A largely hydrophobic patch with charged residues around its edge poses a double problem: a binder has to fit the nonpolar side chains closely while leaving the charges either paired or in water. The target here, an O-methyltransferase domain-containing protein from Pentapetalae, presented such a site, built mostly from helices rich in phenylalanine, methionine and leucine. The binder was an 80-residue minibinder of four helices. All structures and binding outcomes were computed, with no measured affinities behind them.

Target sequence: MSIWDYADQNPDFNDLFNKAMTSDSGMMNLVVKDCKPVFEGLDTLVDVGGGTGTCARTISEAFPHLKCTVLELPHVVANLQGSLNLNFVGGDMFQSIPSADAILLKLVLHALSDEECVNVLKKCREAISNKGKEGKVIIIDIVIDEKKDEHEITGTKLFFDMLMMVVVIGRERHEKEWEKLFLEAGFSHYKIKPLLGLRSLIEVYP

Starting binder sequence: SGVYMRQKAYLESARNNKYALRQLLGLIEKFLNGDEKMLFQVAHLVARHASGPEDQIQKMKDIRAASKFMKKEIEKLLAQ

The two are predicted to dock like this:
């Protein structure tokens, strides 16, 4: 019996999706270990679209002096409890993002159109422009680089790009496409660090 | 056909990278054949972006249908 035959007979896929969501935490454990300078020196961070806070909790535990806030839709965070350095705020990232030294966009922008990305990035830029200290935006997403990537990796990135087109009106982006979004939103420069697997960490500066 | 215009245009822009198209085809075939590792990767994406259980199921069905379309289009491109 193929899994598609099983799915047709068992309309509730919850166990599959629940198990798939738990695999996401492994990437952030490596990020906080291997990318410490990205988070060191920050006093505050807002995890935009951070869901139930697994990512922000990993960061807050690794950096106890860093105050982390998860911004998500009100119904997603309505009953979540924070900790000493982790709290949850209901809101809309297209309207307002709380002020912070850094804004984290992990697996957010790939689900948005270019216009929506620019709008969110402008809100991020407003949120990090506080009190004489310039902040940054931290993006974790796929960056397609056909010149540097092996063909097998490029093919895999194209598969995920296809999935994003189907799942939402979204896409995976080449570096030049990312750069265009950053410049249009008013950022001046960025740094890309490839992570293990398919994703990269991008630091974007006003 | 008109439903998948973005997917078709996407493949046409990549037509000169036939090695990447063959890799993409292989991944689509694994997904369509129910390869467990591939289904977990797709399920992760769906779970992150779906609004609930009914939407999760619908997104999986939509991905399956789009994958069947993409497979046919890639096979045409590789045959040229």

Each variant was made from, and compared with, the best design so far, called the parent.

Phe31Lys, in binder helix 2, was predicted to leave binding about the same. The phenylalanine had rested against target Trp4 and made a backbone hydrogen bond to it, whereas the lysine formed a salt bridge with target Glu152. The new ion pair may have offset the lost aromatic contact. The starting design remained the parent.

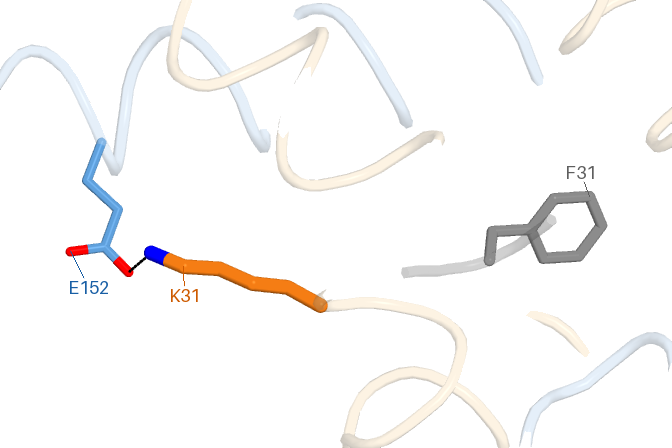
Phe31Lys with target Glu152, the old binder laid onto the new pose; in the close-ups the old side chain is gray, the new one orange and target residues blue. The close-ups each come from a single predicted structure, whose polar contacts are dashed; a bond that most other predictions lack is treated as absent in the text.

Leu27Ala, a turn earlier in the same helix, was predicted to strengthen binding greatly. Leucine had lain against target Thr156 and Phe159, while alanine sat against Gly155 and Phe159. Nearby, binder Tyr19 gained a hydrogen bond to target His151, binder Lys30 paired with target Glu152, and binder Met38 reached target Thr156, although some packing elsewhere was lost. Glycine leaves the backbone of a helix exposed, so a small opposing side chain probably let the two helices fit together better. This variant became the parent.

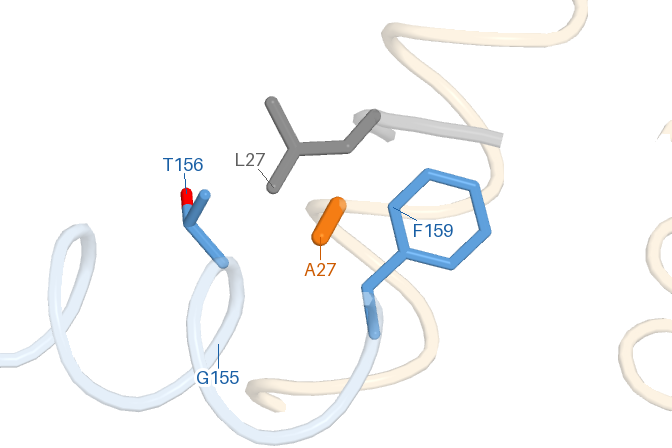
Leu27Ala with target Gly155, Thr156 and Phe159.

With His44Tyr, in helix 3, predicted binding was essentially unchanged. Both rings touched target Ala20 and Asp24 and hydrogen-bonded to the aspartate. Tyrosine also reached target Met21, Leu107 and Arg199, but binder Arg48 lost its salt bridge to target Asp24, which may have cancelled the benefit. The histidine was kept.

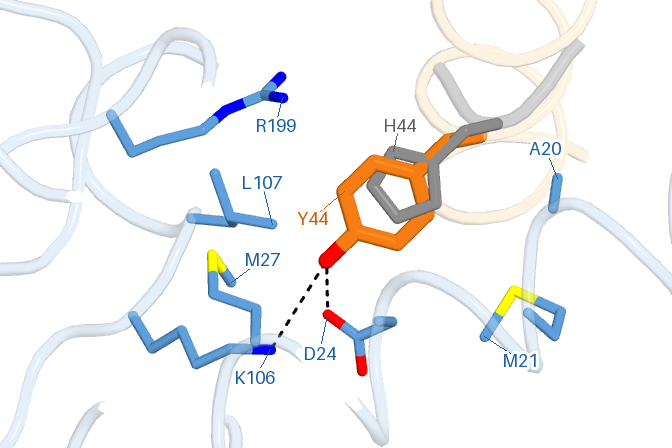
His44Tyr among target residues including Ala20, Met21, Asp24, Leu107 and Arg199.

Tyr19His, in helix 2, was predicted neither to strengthen nor to weaken binding. Tyrosine had both packed against and hydrogen-bonded to target His151, which the shorter histidine only grazed. Binder Gln23 took up hydrogen bonding to that same target residue, perhaps compensating. The replacement was not carried forward.

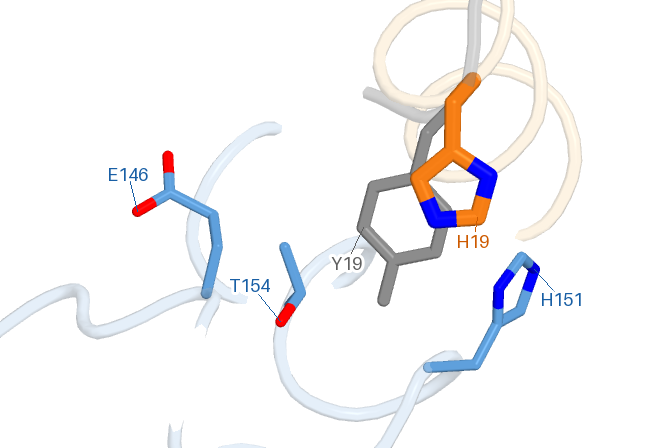
Tyr19His near target Glu146, His151 and Thr154.

In helix 4, Ile63Val made no appreciable difference to predicted binding. Isoleucine had spanned target Leu163, Val166 and Val167, and valine, one carbon smaller, retained only Leu163. Binder His49 gained contact with target Val167, possibly covering part of the vacated surface. The parent kept its isoleucine.

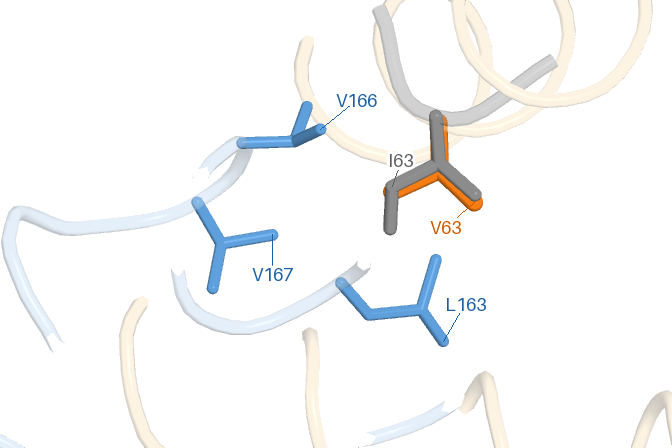
Ile63Val with target Leu163, Val166 and Val167.

Next door, Asp62Gly was predicted to bind much as the parent did. Neither residue made more than glancing contact with target Val166. Binder Val3 and Ala66 gained packing against that valine, and binder His49 against target Val167, without a net advantage. Glycine generally destabilizes helices, though the contacts could not show whether that mattered here. The aspartate stayed.

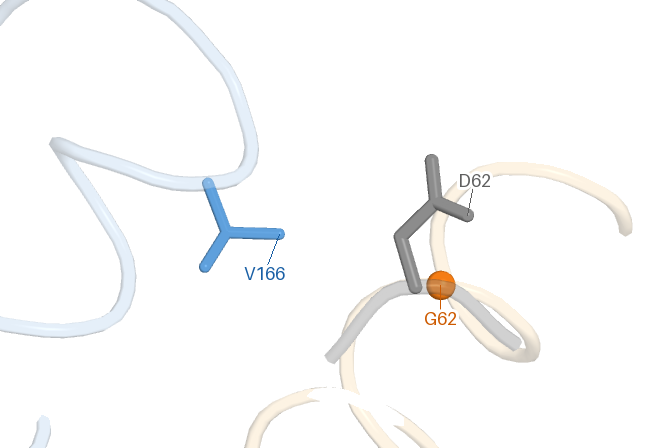
Asp62Gly beside target Val166.

Phe40Ile, in helix 3, was predicted to strengthen binding. The parent's ring had lain across target Lys19, Ala20 and Ser23, whereas isoleucine contacted Leu16 and Lys19. Binder Glu36 gained a salt bridge to target Lys19, and binder Gln41 and Val3 met target Leu198 and Val166, respectively. Binder Arg48 lost its salt bridge to target Asp24, but also its close approach to the like charge of target Lys106. The smaller, branched side chain may have allowed helix 3 to settle more favorably. The replacement joined Leu27Ala in the new parent.

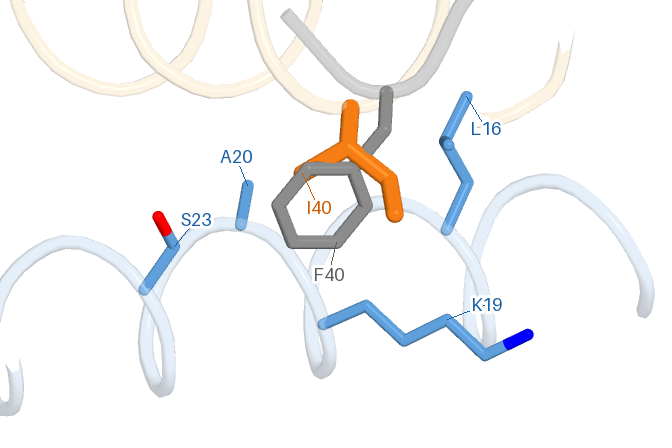
Phe40Ile with target Leu16, Lys19, Ala20 and Ser23.

Predicted binding held steady with Ala20Gln in helix 2. Alanine had scarcely reached target Leu158, while glutamine packed against it and target Glu146, hydrogen-bonding to the latter. Elsewhere, binder His44 lost a hydrogen bond to target Arg199. That loss, or the cost of ordering and desolvating a flexible amide, could have absorbed the gain. Alanine was retained.

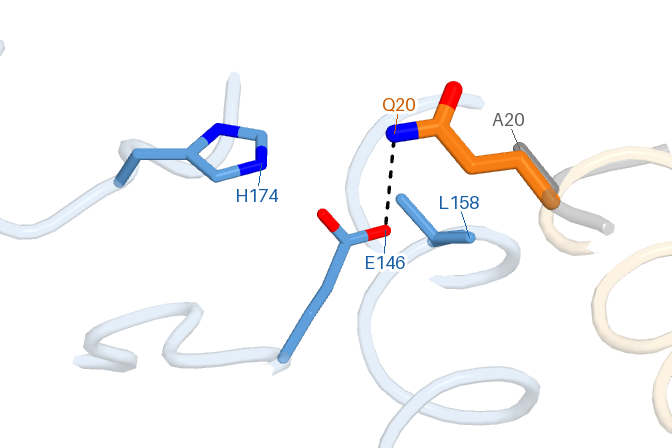
Ala20Gln near target Glu146, Leu158 and His174.

Arg48Tyr, in helix 3, left predicted binding at the parent's level. Arginine had hydrogen-bonded to the backbone of target Gly49, Lys106 and Leu107. Tyrosine bonded instead to the backbone and side chain of target Lys106 and preserved the packing against Leu107. The site therefore appeared to accept a large, neutral hydrogen-bonding group in place of a cation. The parent was unchanged.

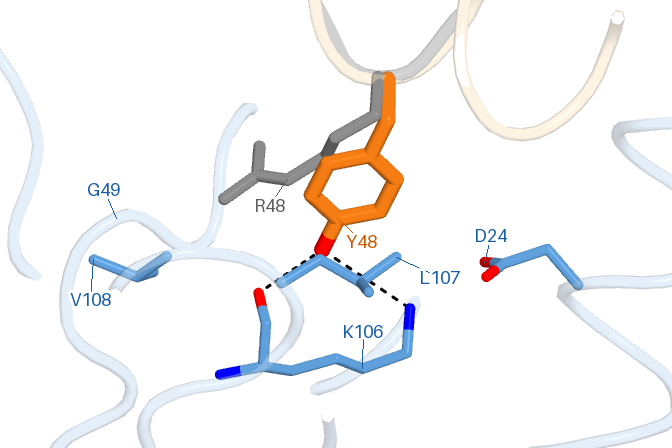
Arg48Tyr with target Asp24, Gly49, Lys106, Leu107 and Val108.

His44Phe was predicted to have little effect on binding. In this parent, histidine hydrogen-bonded to target Asp24 and Arg199. Phenylalanine could not do so, but it lay against both and against target Leu107. Together with the tyrosine variant, this suggested that broader ring packing could substitute for polar interactions here without surpassing them. Histidine again stayed.

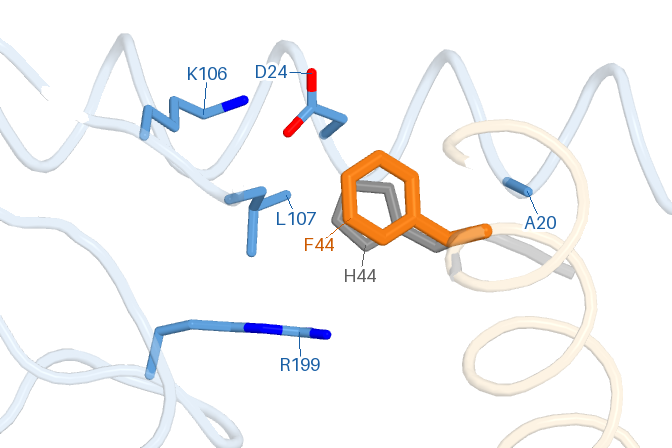
His44Phe among target Ala20, Asp24, Lys106, Leu107 and Arg199.

Near the start of helix 1, Val3Leu produced no clear change in predicted binding. Valine had touched target Val166, whereas leucine found no lasting partner. Contacts from binder Arg6 to target Ile169 and from binder Lys61 to target Asp8 also disappeared. The contacts alone did not explain why these losses were tolerated, and the variant was set aside.

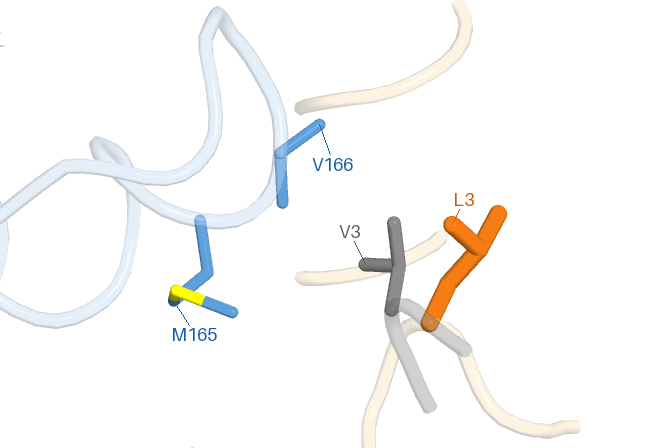
Val3Leu near target Met165 and Val166.

Further along helix 1, Tyr10Lys was predicted to strengthen binding. The parent's tyrosine had rested on target Met165. Lysine kept that contact, added target Met162 and formed a salt bridge with target Asp161, though it also came near the positive charge of target Arg171. Binder Gln7 gained packing and a hydrogen bond to the backbone of target Met162, while a few contacts elsewhere lapsed. Lysine probably suited this spot because its hydrocarbon stem could lie along the methionines while its amine reached the carboxylate. It was carried forward with Leu27Ala+Phe40Ile.

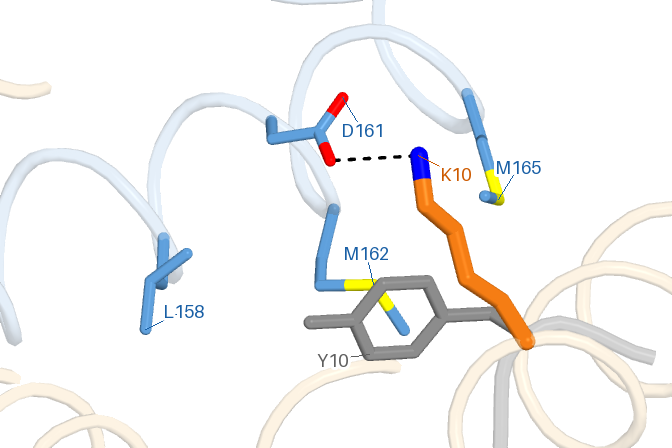
Tyr10Lys with target Leu158, Asp161, Met162 and Met165.

Gln7Leu, a turn away, was predicted to leave binding roughly where it stood. Leucine gave up the hydrogen bond to the backbone of target Met162, kept the packing against Met162 and Met165, and added Val166. Binder Ile63, meanwhile, lost touch with target Val166, so hydrophobic contact seemed mainly to have been redistributed. Glutamine was kept.

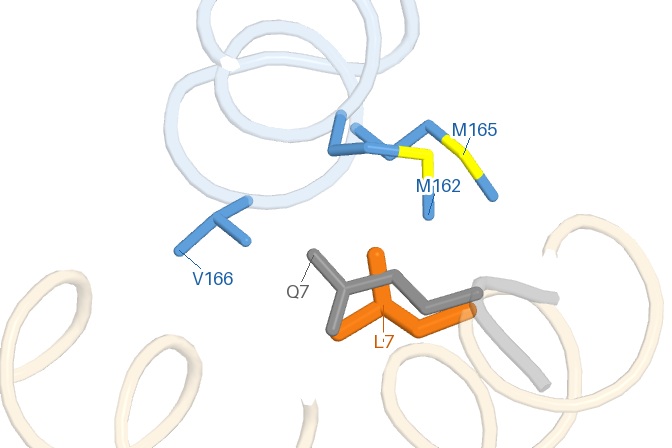
Gln7Leu with target Met162, Met165 and Val166.

Shortening an amide in helix 2 with Gln23Asn did not noticeably alter predicted binding. Both side chains leaned on target His151, and no other contact changed, so the extra methylene appeared dispensable. The parent remained as it was.

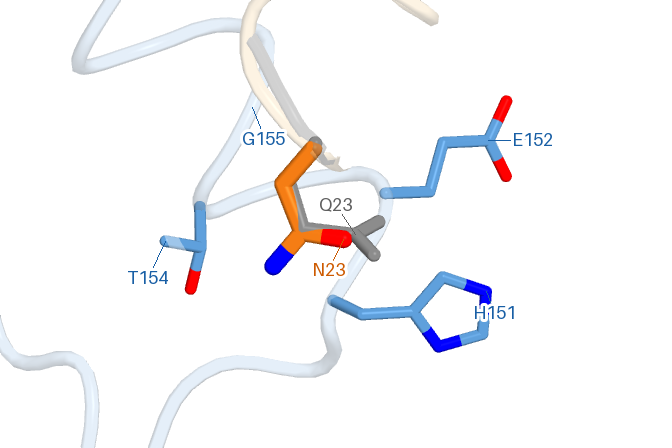
Gln23Asn near target His151, Glu152, Thr154 and Gly155.

Val42Ile, in helix 3, was predicted to be neutral for binding. Valine had contacted target Phe160 and Leu163, and isoleucine extended this to Phe159. Several binder residues already covered that target ring, which may be why further contact added little. The replacement was not retained.

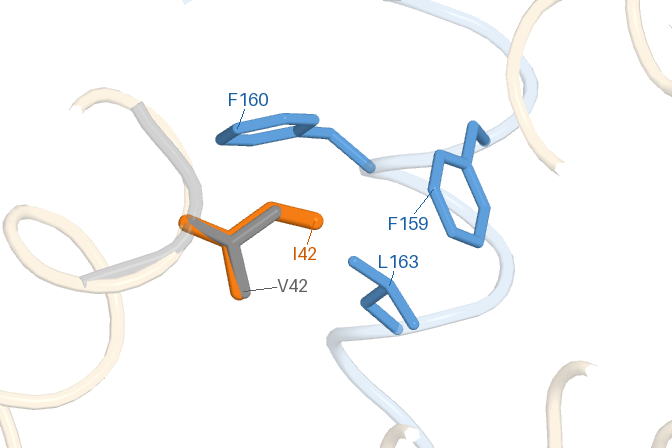
Val42Ile with target Phe159, Phe160 and Leu163.

The best design overall was Tyr10Lys+Leu27Ala+Phe40Ile, which was predicted to bind far more strongly than the starting design, with a confidently modelled interface.

Final binder sequence: SGVYMRQKAKLESARNNKYALRQLLGAIEKFLNGDEKMLIQVAHLVARHASGPEDQIQKMKDIRAASKFMKKEIEKLLAQ

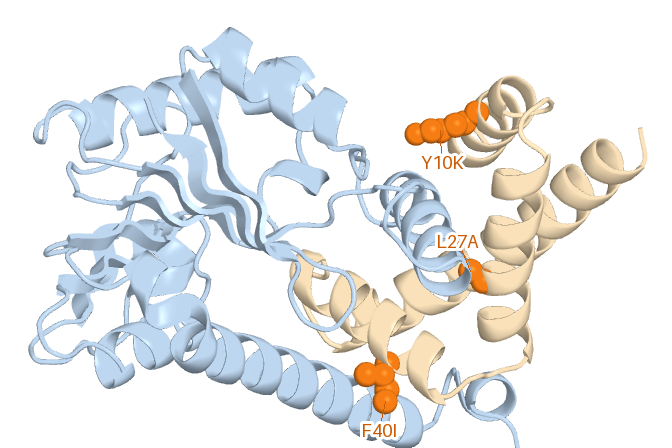
The whole final complex, with the target pale blue, the binder pale orange and the side chains of Tyr10Lys+Leu27Ala+Phe40Ile as orange spheres.

Taken together, the predictions favored a broad hydrophobic face. Binder Leu24, Ile28, Phe31, Met38 and Met70 surrounded target Phe159. Binder Val42, Leu45 and Ile63 gathered around target Leu163, and binder Ala43, Val46, Ala47 and Met60 covered target Phe17. Most of these were never varied, so their importance was inferred from the modelled contacts.

The clearest preferences were for a small side chain at binder position 27, opposite target Gly155; a branched aliphatic one at position 40, beside target Lys19; and a long, positively charged one at position 10, able to reach target Asp161. Around the core, binder Lys30, Glu36 and Lys61 complemented target Glu152, Lys19 and Asp8, respectively. Binder position 44 accepted each ring tried, and position 48 accepted either arginine or tyrosine as a hydrogen-bond partner for the target backbone.

The choices to avoid, according to the predictions, were leucine at binder position 27 above all, followed by phenylalanine at 40 and tyrosine at 10. Enlarging side chains at positions 20, 42 and 44 added contacts without strengthening predicted binding. The predictions thus favored side chains sized to the local surface and charges placed within reach of a partner.